Interviewer: The target is the ribonuclease P protein component from Cyanophyceae: MALPKRHRLTRNRDFVAVRRLGQRASSAVLRAGVRPRNSNGGRLPSRFGITVSQKVSKRAVVRNRLKRRVSAAIQALLPRLKNDLDVVIVLRSAAIQCDYEQLLQQLKQLLLELEVLNGDP

The starting nanobody, numbered sequentially rather than by an antibody scheme, is: QVQLVESGGGLVQAGGSLRLSCGASGTVFNILRMGWYRQASGKQRELVASIWSDGYKDYADSVKGRFTISRDNAKNTVYLQMNSLKPEDTAVYYCKALLLVDDWTHSYWGQGTQVTVSS

Predicted complex (target, then binder):
Amino acid sequence: MALPKRHRLTRNRDFVAVRRLGQRASSAVLRAGVRPRNSNGGRLPSRFGITVSQKVSKRAVVRNRLKRRVSAAIQALLPRLKNDLDVVIVLRSAAIQCDYEQLLQQLKQLLLELEVLNGDP
Amino acid sequence: QVQLVESGGGLVQAGGSLRLSCGASGTVFNILRMGWYRQASGKQRELVASIWSDGYKDYADSVKGRFTISRDNAKNTVYLQMNSLKPEDTAVYYCKALLLVDDWTHSYWGQGTQVTVSS
Repeated sequence: MALPKRHRLTRNRDFVAVRRLGQRASSAVLRAGVRPRNSNGGRLPSRFGITVSQKVSKRAVVRNRLKRRVSAAIQALLPRLKNDLDVVIVLRSAAIQCDYEQLLQQLKQLLLELEVLNGDP
Repeated sequence: QVQLVESGGGLVQAGGSLRLSCGASGTVFNILRMGWYRQASGKQRELVASIWSDGYKDYADSVKGRFTISRDNAKNTVYLQMNSLKPEDTAVYYCKALLLVDDWTHSYWGQGTQVTVSS
């Protein structure tokens, strides 16, 4: 299931800003980066960009399946997201071997570390 | 490689002010973010304020309008001006710095400084 448009990071300059100026965290399965988006005092939805390189798989079907799994995991976490952030998620080769629940837990751990999620009550 | 030294904590009456400072020393390159977290007794450590390398400032909702973060880039020092202090601001305040080293972000923490606000 695709992320709602308001939560999608699409412009290359925004990906570059997260890569160059963002806080980073990683696991064996995922890398993630985060930085504030310019909201000018407003509360804007946080946005996500998901990338899978050809080094992970040369097959587009595989890369798109992984993107869809991560998008679904992000959607499960939407109620817990903080606002006003740009987040980039990069899948690593080990992600091919993960099922949805494993990806969700790995993503949740990284997003908590990066302060993208509100903490567990 | 990097050491953070906090100062400026102490005891103050409600309504009073304190200014915290945190100097970074050692192999200090490519600081992405510096800021302050606090931990009250029995509670989780929480973000208070931070300043990113491009000057963007974050504040917890509970301190907006009362606390001001600033940075002296020449000294690698961050300051937290705390005005209109309340008893609920009582906590150990920790400095945190995020550095980009090679392709990784590394976190460094200070030892903490106690802030106690009496009514």

Designer: All structures and effects on binding are computed estimates, with no experimental test behind them.

Interviewer: What does the first trial, D54N in the binder's CDR2, do?

Designer: Predicted binding is greatly improved, and this variant becomes the reference, the design to beat. The starting nanobody cannot be placed reliably on the target, whereas this one settles with Asn54 against the target's Ser39. The substitution removes a negative charge while keeping nearly the same shape, so a neutral group may suit this spot, though there are no earlier contacts to compare.

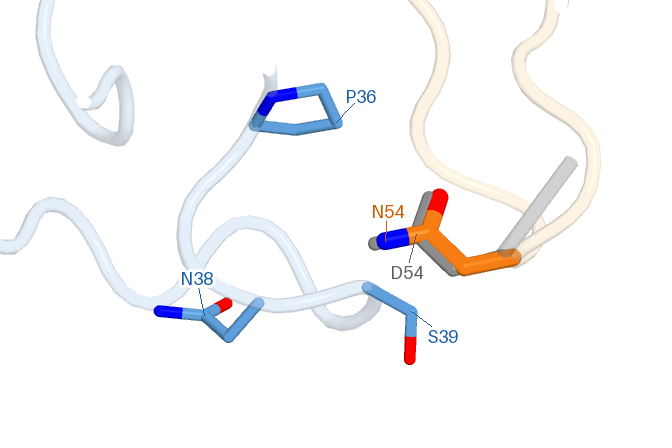
D54N near target Pro36, Asn38 and Ser39, with the old binder laid onto the new pose, the old side chain gray, the new one orange and target residues blue. Here and below, any dashes link polar atoms that lie close in one sampled model; the text goes by what most predictions agree on, which may be fewer bonds.

Interviewer: With Asn54 in place, how does T105D in CDR3 fare?

Designer: It ranks lower. The binder's Thr105 rests on target Leu21 and hydrogen-bonds to Arg24 and the backbone of Gly22. Aspartate forms a salt bridge with Arg24 and bonds to its backbone, but gives up the other two partners. The binder also loses Asp103's salt bridge to target Arg20 and Trp104's packing on Arg24. Despite some gains in CDR2, the new charge pair apparently cannot repay those losses.

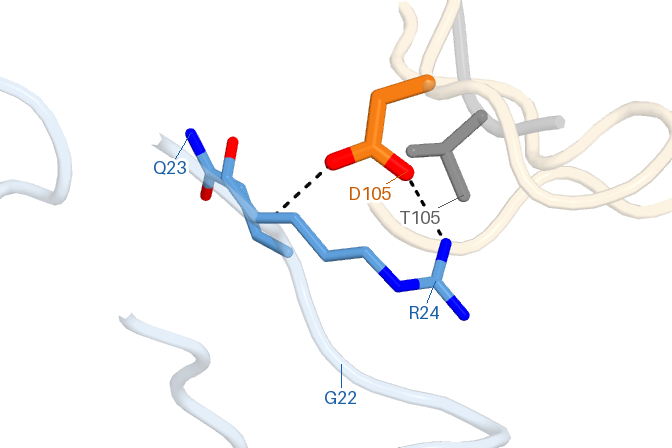
T105D beside target Gly22, Gly22's neighbor Gln23, and Arg24.

Interviewer: What about L32N in CDR1 together with G55R in CDR2?

Designer: The effect is strongly negative, leaving no reliable model of the complex. In the reference, binder Leu32 meets Leu21 on a target helix, while Gly55 only grazes target Ser39. Making a hydrophobic contact polar could hurt, as could putting a long cation where glycine sits, but this trial cannot separate the two.

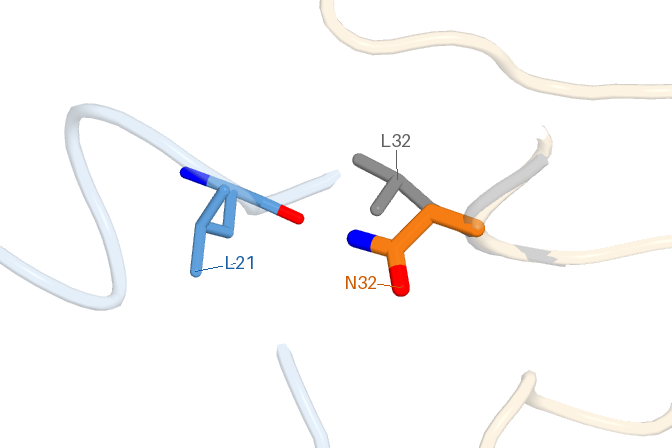
L32N near target Leu21, with the variant laid onto the reference pose.

Interviewer: And R33T in CDR1 with Y56T in CDR2?

Designer: That pair ranks far lower, again without a dependable placement. The binder's Arg33 hydrogen-bonds to target Gln23 and forms a salt bridge with Glu115, while its Tyr56 lies against target Pro36, Asp84 and Leu85. Threonine is short and uncharged, so it probably fills neither role, although either substitution might account for the drop.

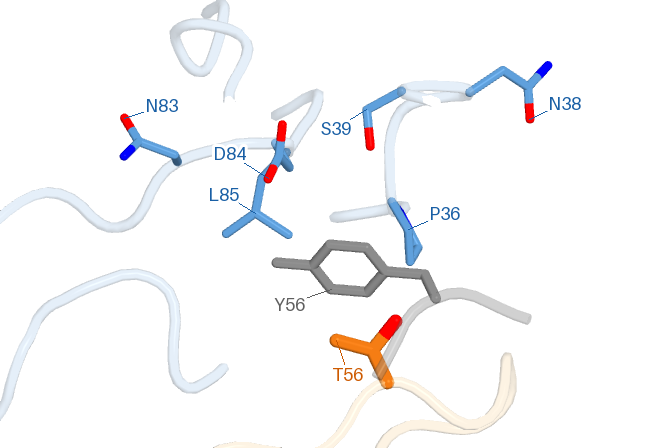
Y56T among target Pro36, Asp84 and Leu85.

Interviewer: What happens with L98T in CDR3?

Designer: Predicted binding is essentially unchanged, so the reference keeps leucine. Both side chains lean on Gln23 in a target strand, suggesting that a smaller branched residue can serve. Elsewhere, gains and losses seem to balance. For example, binder Trp52 picks up target Gln23 and Val34, while binder Leu32 lets go of Leu21.

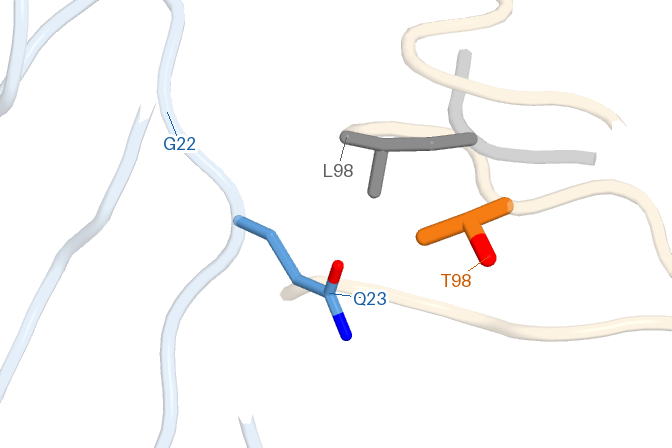
L98T next to target Gly22 and Gln23.

Interviewer: How do L32M and Y56N do together?

Designer: They underperform badly in silico. Methionine preserves the binder's contact with target Leu21, but Asn56 only skims target Pro36, Arg37 and Asp84, and the nanobody shifts position. Losing the tyrosine's broad packing surface is a plausible cause, though methionine may contribute too.

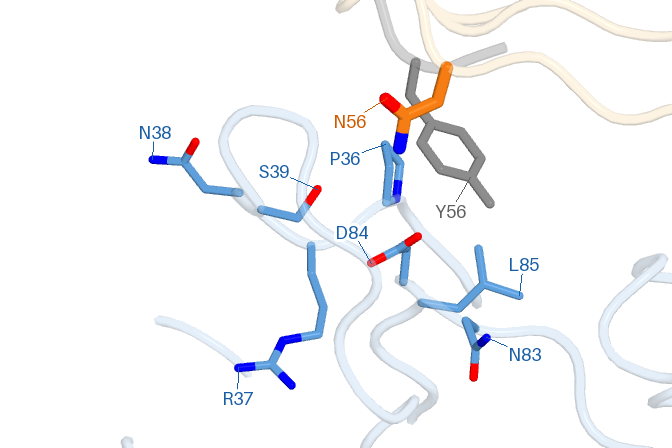
Y56N near target Pro36, Arg37, Asp84 and Leu85.

Interviewer: W52Y exchanges one aromatic residue for another in CDR2. What is the result?

Designer: Predicted binding is sharply reduced, and no trustworthy arrangement emerges. The binder's Trp52 covers Arg35 and Pro36 on a target strand. Tyrosine has a smaller ring and a polar tip, so I infer that this patch needs the size and shape of the indole.

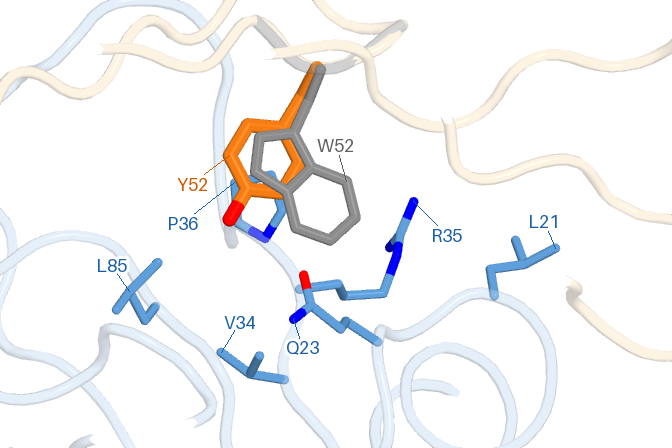
W52Y near target Val34, Arg35 and Pro36, with the variant laid onto the reference pose.

Interviewer: What does D102G in CDR3 do?

Designer: It ranks higher and joins Asn54 in the new reference. Neither aspartate nor glycine makes a lasting contact with the target here, so the contacts do not explain the gain. Glycine might let the loop bend more comfortably, or removing the charge might help.

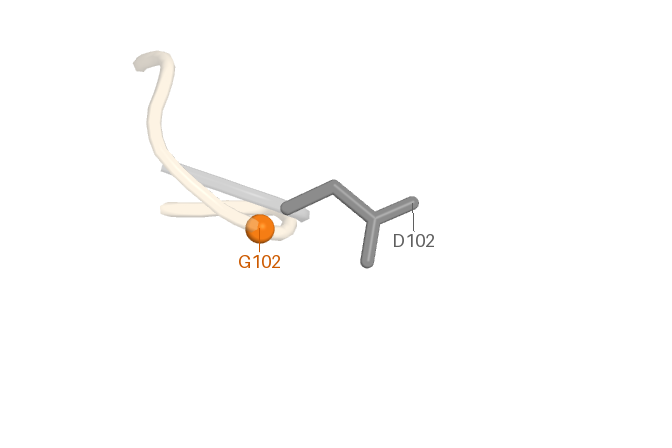
D102G, with no target residue close enough to be drawn.

Interviewer: On that background, what about N54D with L98Y?

Designer: The predicted effect is negative. The binder's Asp54 forms a salt bridge with target Arg35, where asparagine only brushes Pro36 and Arg37. Its Tyr98 keeps the contact with target Gln23 and adds a hydrogen bond to Glu115. However, the nanobody moves, and its Tyr56 loses contacts with target Asn83 and Asp84. Attractive new pairs may be costing it fit elsewhere, with neither substitution singled out.

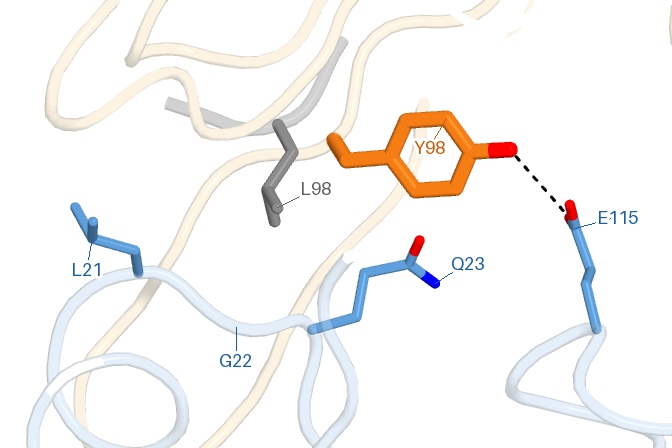
L98Y near target Gln23 and Glu115.

Interviewer: How does L32I in CDR1 compare?

Designer: It underperforms the reference in silico. Leucine lies against target Leu21, whereas isoleucine meets Gly22 and Gln23 instead. The binder's Thr105 also loses its contact with Leu21. Branching closer to the backbone may leave this hydrophobic spot on the helix less well covered.

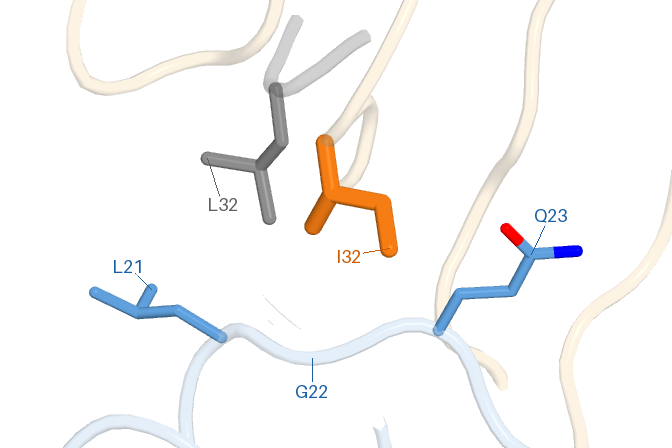
L32I beside target Leu21, Gly22 and Gln23.

Interviewer: What does L98T do now that Gly102 is present?

Designer: Once more it ranks about level and is not carried forward. Threonine maintains leucine's packing on target Gln23. The nanobody shifts, with its Trp52 gaining target Gln23 and Val34 while its Tyr56 loses Asn83 and Leu85, in what looks like an even trade.

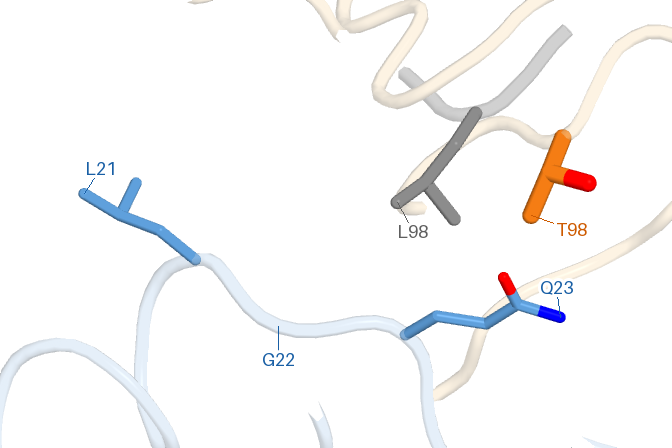
L98T beside target Leu21, Gly22 and Gln23.

Interviewer: And L98N at the same position?

Designer: Predicted binding is reduced. Asparagine hardly reaches target Gln23, against which leucine packs, and the binder changes position. Since threonine is tolerated, some polarity is evidently acceptable. What asparagine may lack is a methyl group to lay against the glutamine.

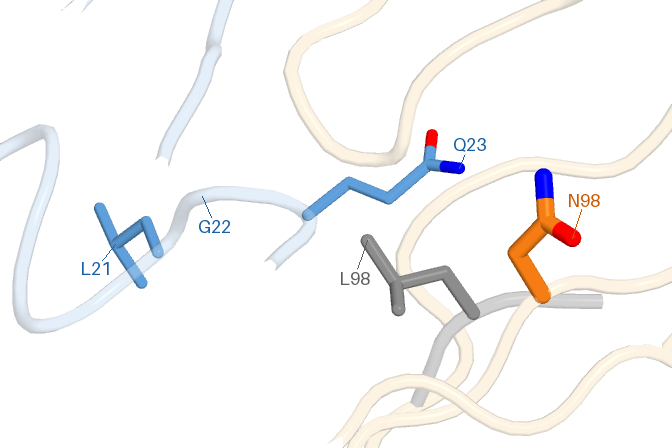
L98N near target Leu21, Gly22 and Gln23.

Interviewer: What about L98Y on its own?

Designer: This variant ranks lower. Tyrosine still contacts target Gln23, but the nanobody shifts, and its framework residue Leu47 comes away from target Glu115. Similar changes accompany threonine, so they do not settle the cause, and the ring may simply be an awkward fit. The result also means that the earlier drop with N54D and L98Y need not come from Asp54.

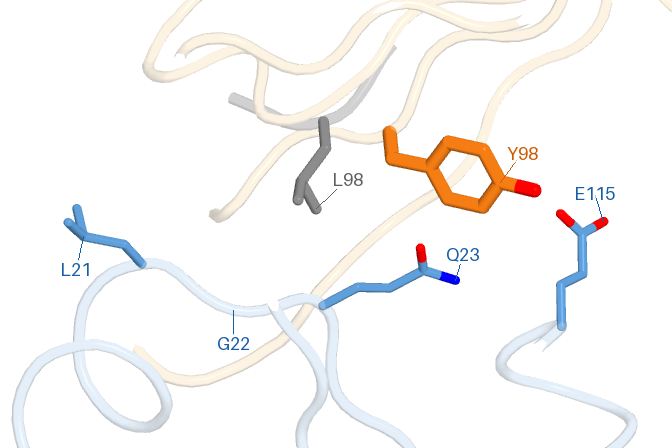
L98Y with target Leu21, Gly22, Gln23 and Glu115.

Interviewer: How does L98H fare?

Designer: Predicted binding is greatly reduced. Histidine packs against target Gln23 as leucine does, and the surrounding changes resemble those of other variants here, so the contacts leave the size of the drop unexplained. Taken together, these substitutions suggest that the position prefers branched side chains with aliphatic surface to rings or amides.

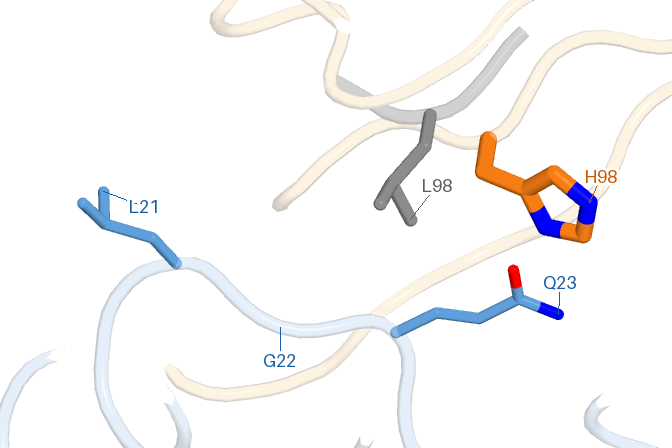
L98H next to target Leu21, Gly22 and Gln23.

Interviewer: What comes of S53D in CDR2 combined with L98V?

Designer: The pair far outperforms the reference in silico, and both are carried forward with Asn54 and Gly102. The binder's Ser53 has no stable partner, whereas Asp53 forms a salt bridge with target Arg35. Valine retains the packing on target Gln23.

As the nanobody shifts, its Trp52 gains target Val34, its Asn54 bonds to the backbone of Pro36, and its Tyr56 trades contacts with Asn83 and Leu85 for a hydrogen bond to Asp84. The added salt bridge is an appealing explanation, but neither substitution appears alone, so the credit belongs to the pair.

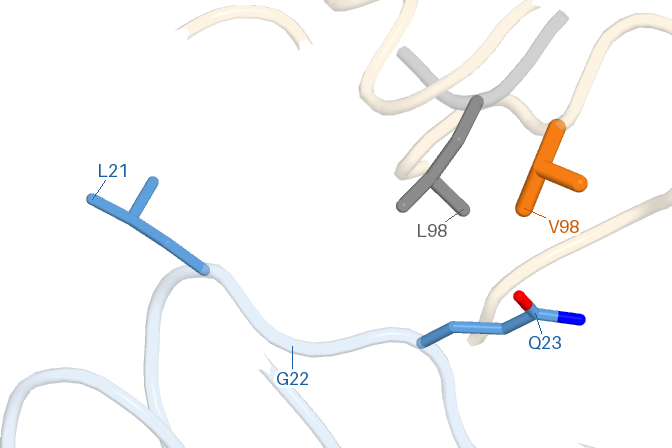
L98V beside target Leu21, Gly22 and Gln23.

Interviewer: Against this reference, what does T105K in CDR3 do?

Designer: It ranks far lower. Here the binder's Thr105 rests on target Gln23 and hydrogen-bonds to the backbone of Arg24. Lysine reaches the target backbone at Arg19 and Arg20 and lies along Leu21 and Gly22, but brings its positive charge close to Arg24. The salt bridge between binder Lys96 and target Glu115 also disappears. Repulsion may contribute, and since aspartate also ranks lower, a small neutral residue seems the better match.

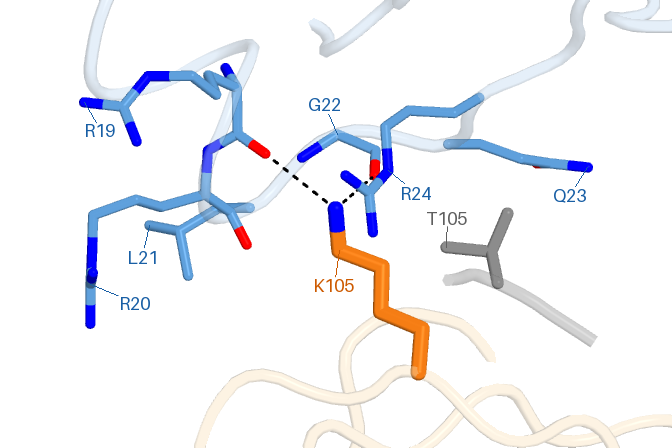
T105K along the target stretch from Arg19 to Arg24.

Interviewer: And Y56N as a single substitution?

Designer: Its predicted effect is negative. Asparagine still touches target Pro36 but loses the tyrosine's packing and hydrogen bond with Asp84. The binder's Asn54 also loses its bond to the Pro36 backbone. Tyrosine probably suits this site because it is long enough to span the proline and the aspartate, offering a ring to one and a hydroxyl to the other.

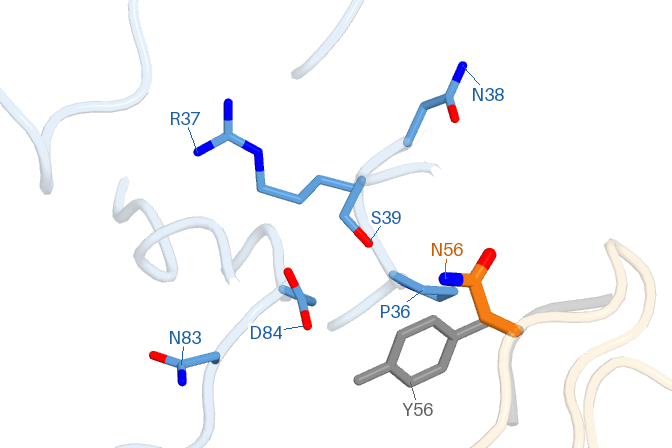
Y56N near target Pro36, Asn83 and Asp84.

Interviewer: What happens with W52M and Y56T together?

Designer: Predicted binding is severely reduced, and the nanobody has no convincing placement. Its two aromatic residues normally cover target Val34, Arg35, Pro36 and Asp84 between them. Flexible methionine and short threonine probably cannot reproduce that surface. Their separate effects are unknown, but the result agrees with the single substitutions at both positions.

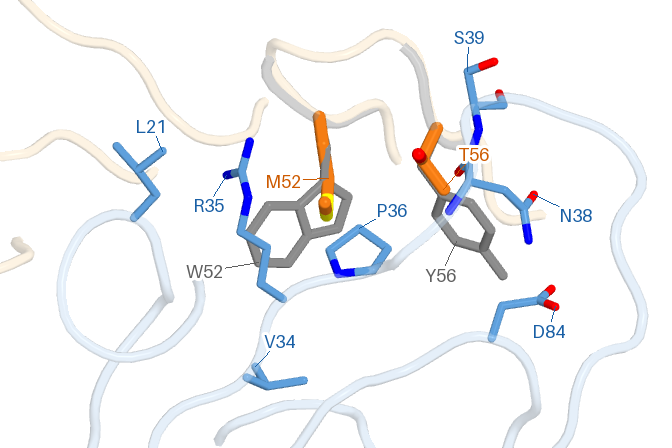
W52M and Y56T near target Val34, Arg35, Pro36 and Asp84, with the variant laid onto the reference pose.

Interviewer: Which design ranks highest overall?

Designer: The one carrying S53D, D54N, L98V and D102G, which ranks far above the start and has a confidently predicted interface: QVQLVESGGGLVQAGGSLRLSCGASGTVFNILRMGWYRQASGKQRELVASIWDNGYKDYADSVKGRFTISRDNAKNTVYLQMNSLKPEDTAVYYCKAVLLVGDWTHSYWGQGTQVTVSS

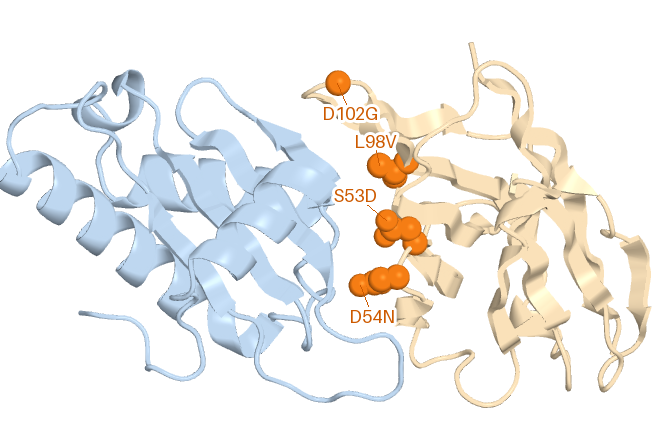
The whole final complex, with the target pale blue, the binder pale orange and the side chains that differ from the start shown as orange spheres.

Interviewer: So what does this target want from a binder?

Designer: The predictions favor large aromatic residues in CDR2, with Trp52 over the target strand from Val34 to Pro36 and Tyr56 spanning Pro36 and Asp84. Between them, the favored design has an acidic residue at 53 facing target Arg35 and a neutral amide at 54 bonding to the backbone.

Around target Leu21 through Arg24, they favor uncharged side chains of particular shapes: leucine at binder position 32, a branched residue such as valine, leucine or threonine at 98, and threonine at 105. Glycine is preferred to aspartate at 102, without a steady contact.

Polar pairs complete the modeled interface. The binder's Arg33 and Lys96 form salt bridges with target Glu115, which also takes a hydrogen bond from framework Tyr37, and binder Asp58 pairs with target Lys82. No trial isolates their contributions.

The predictions argue against shrinking the aromatics at 52 and 56, isoleucine at 32, rings or an amide at 98, and either charge at 105. A new salt bridge appears in both higher- and lower-ranked variants, so it is best judged together with the packing and hydrogen bonds that change around it.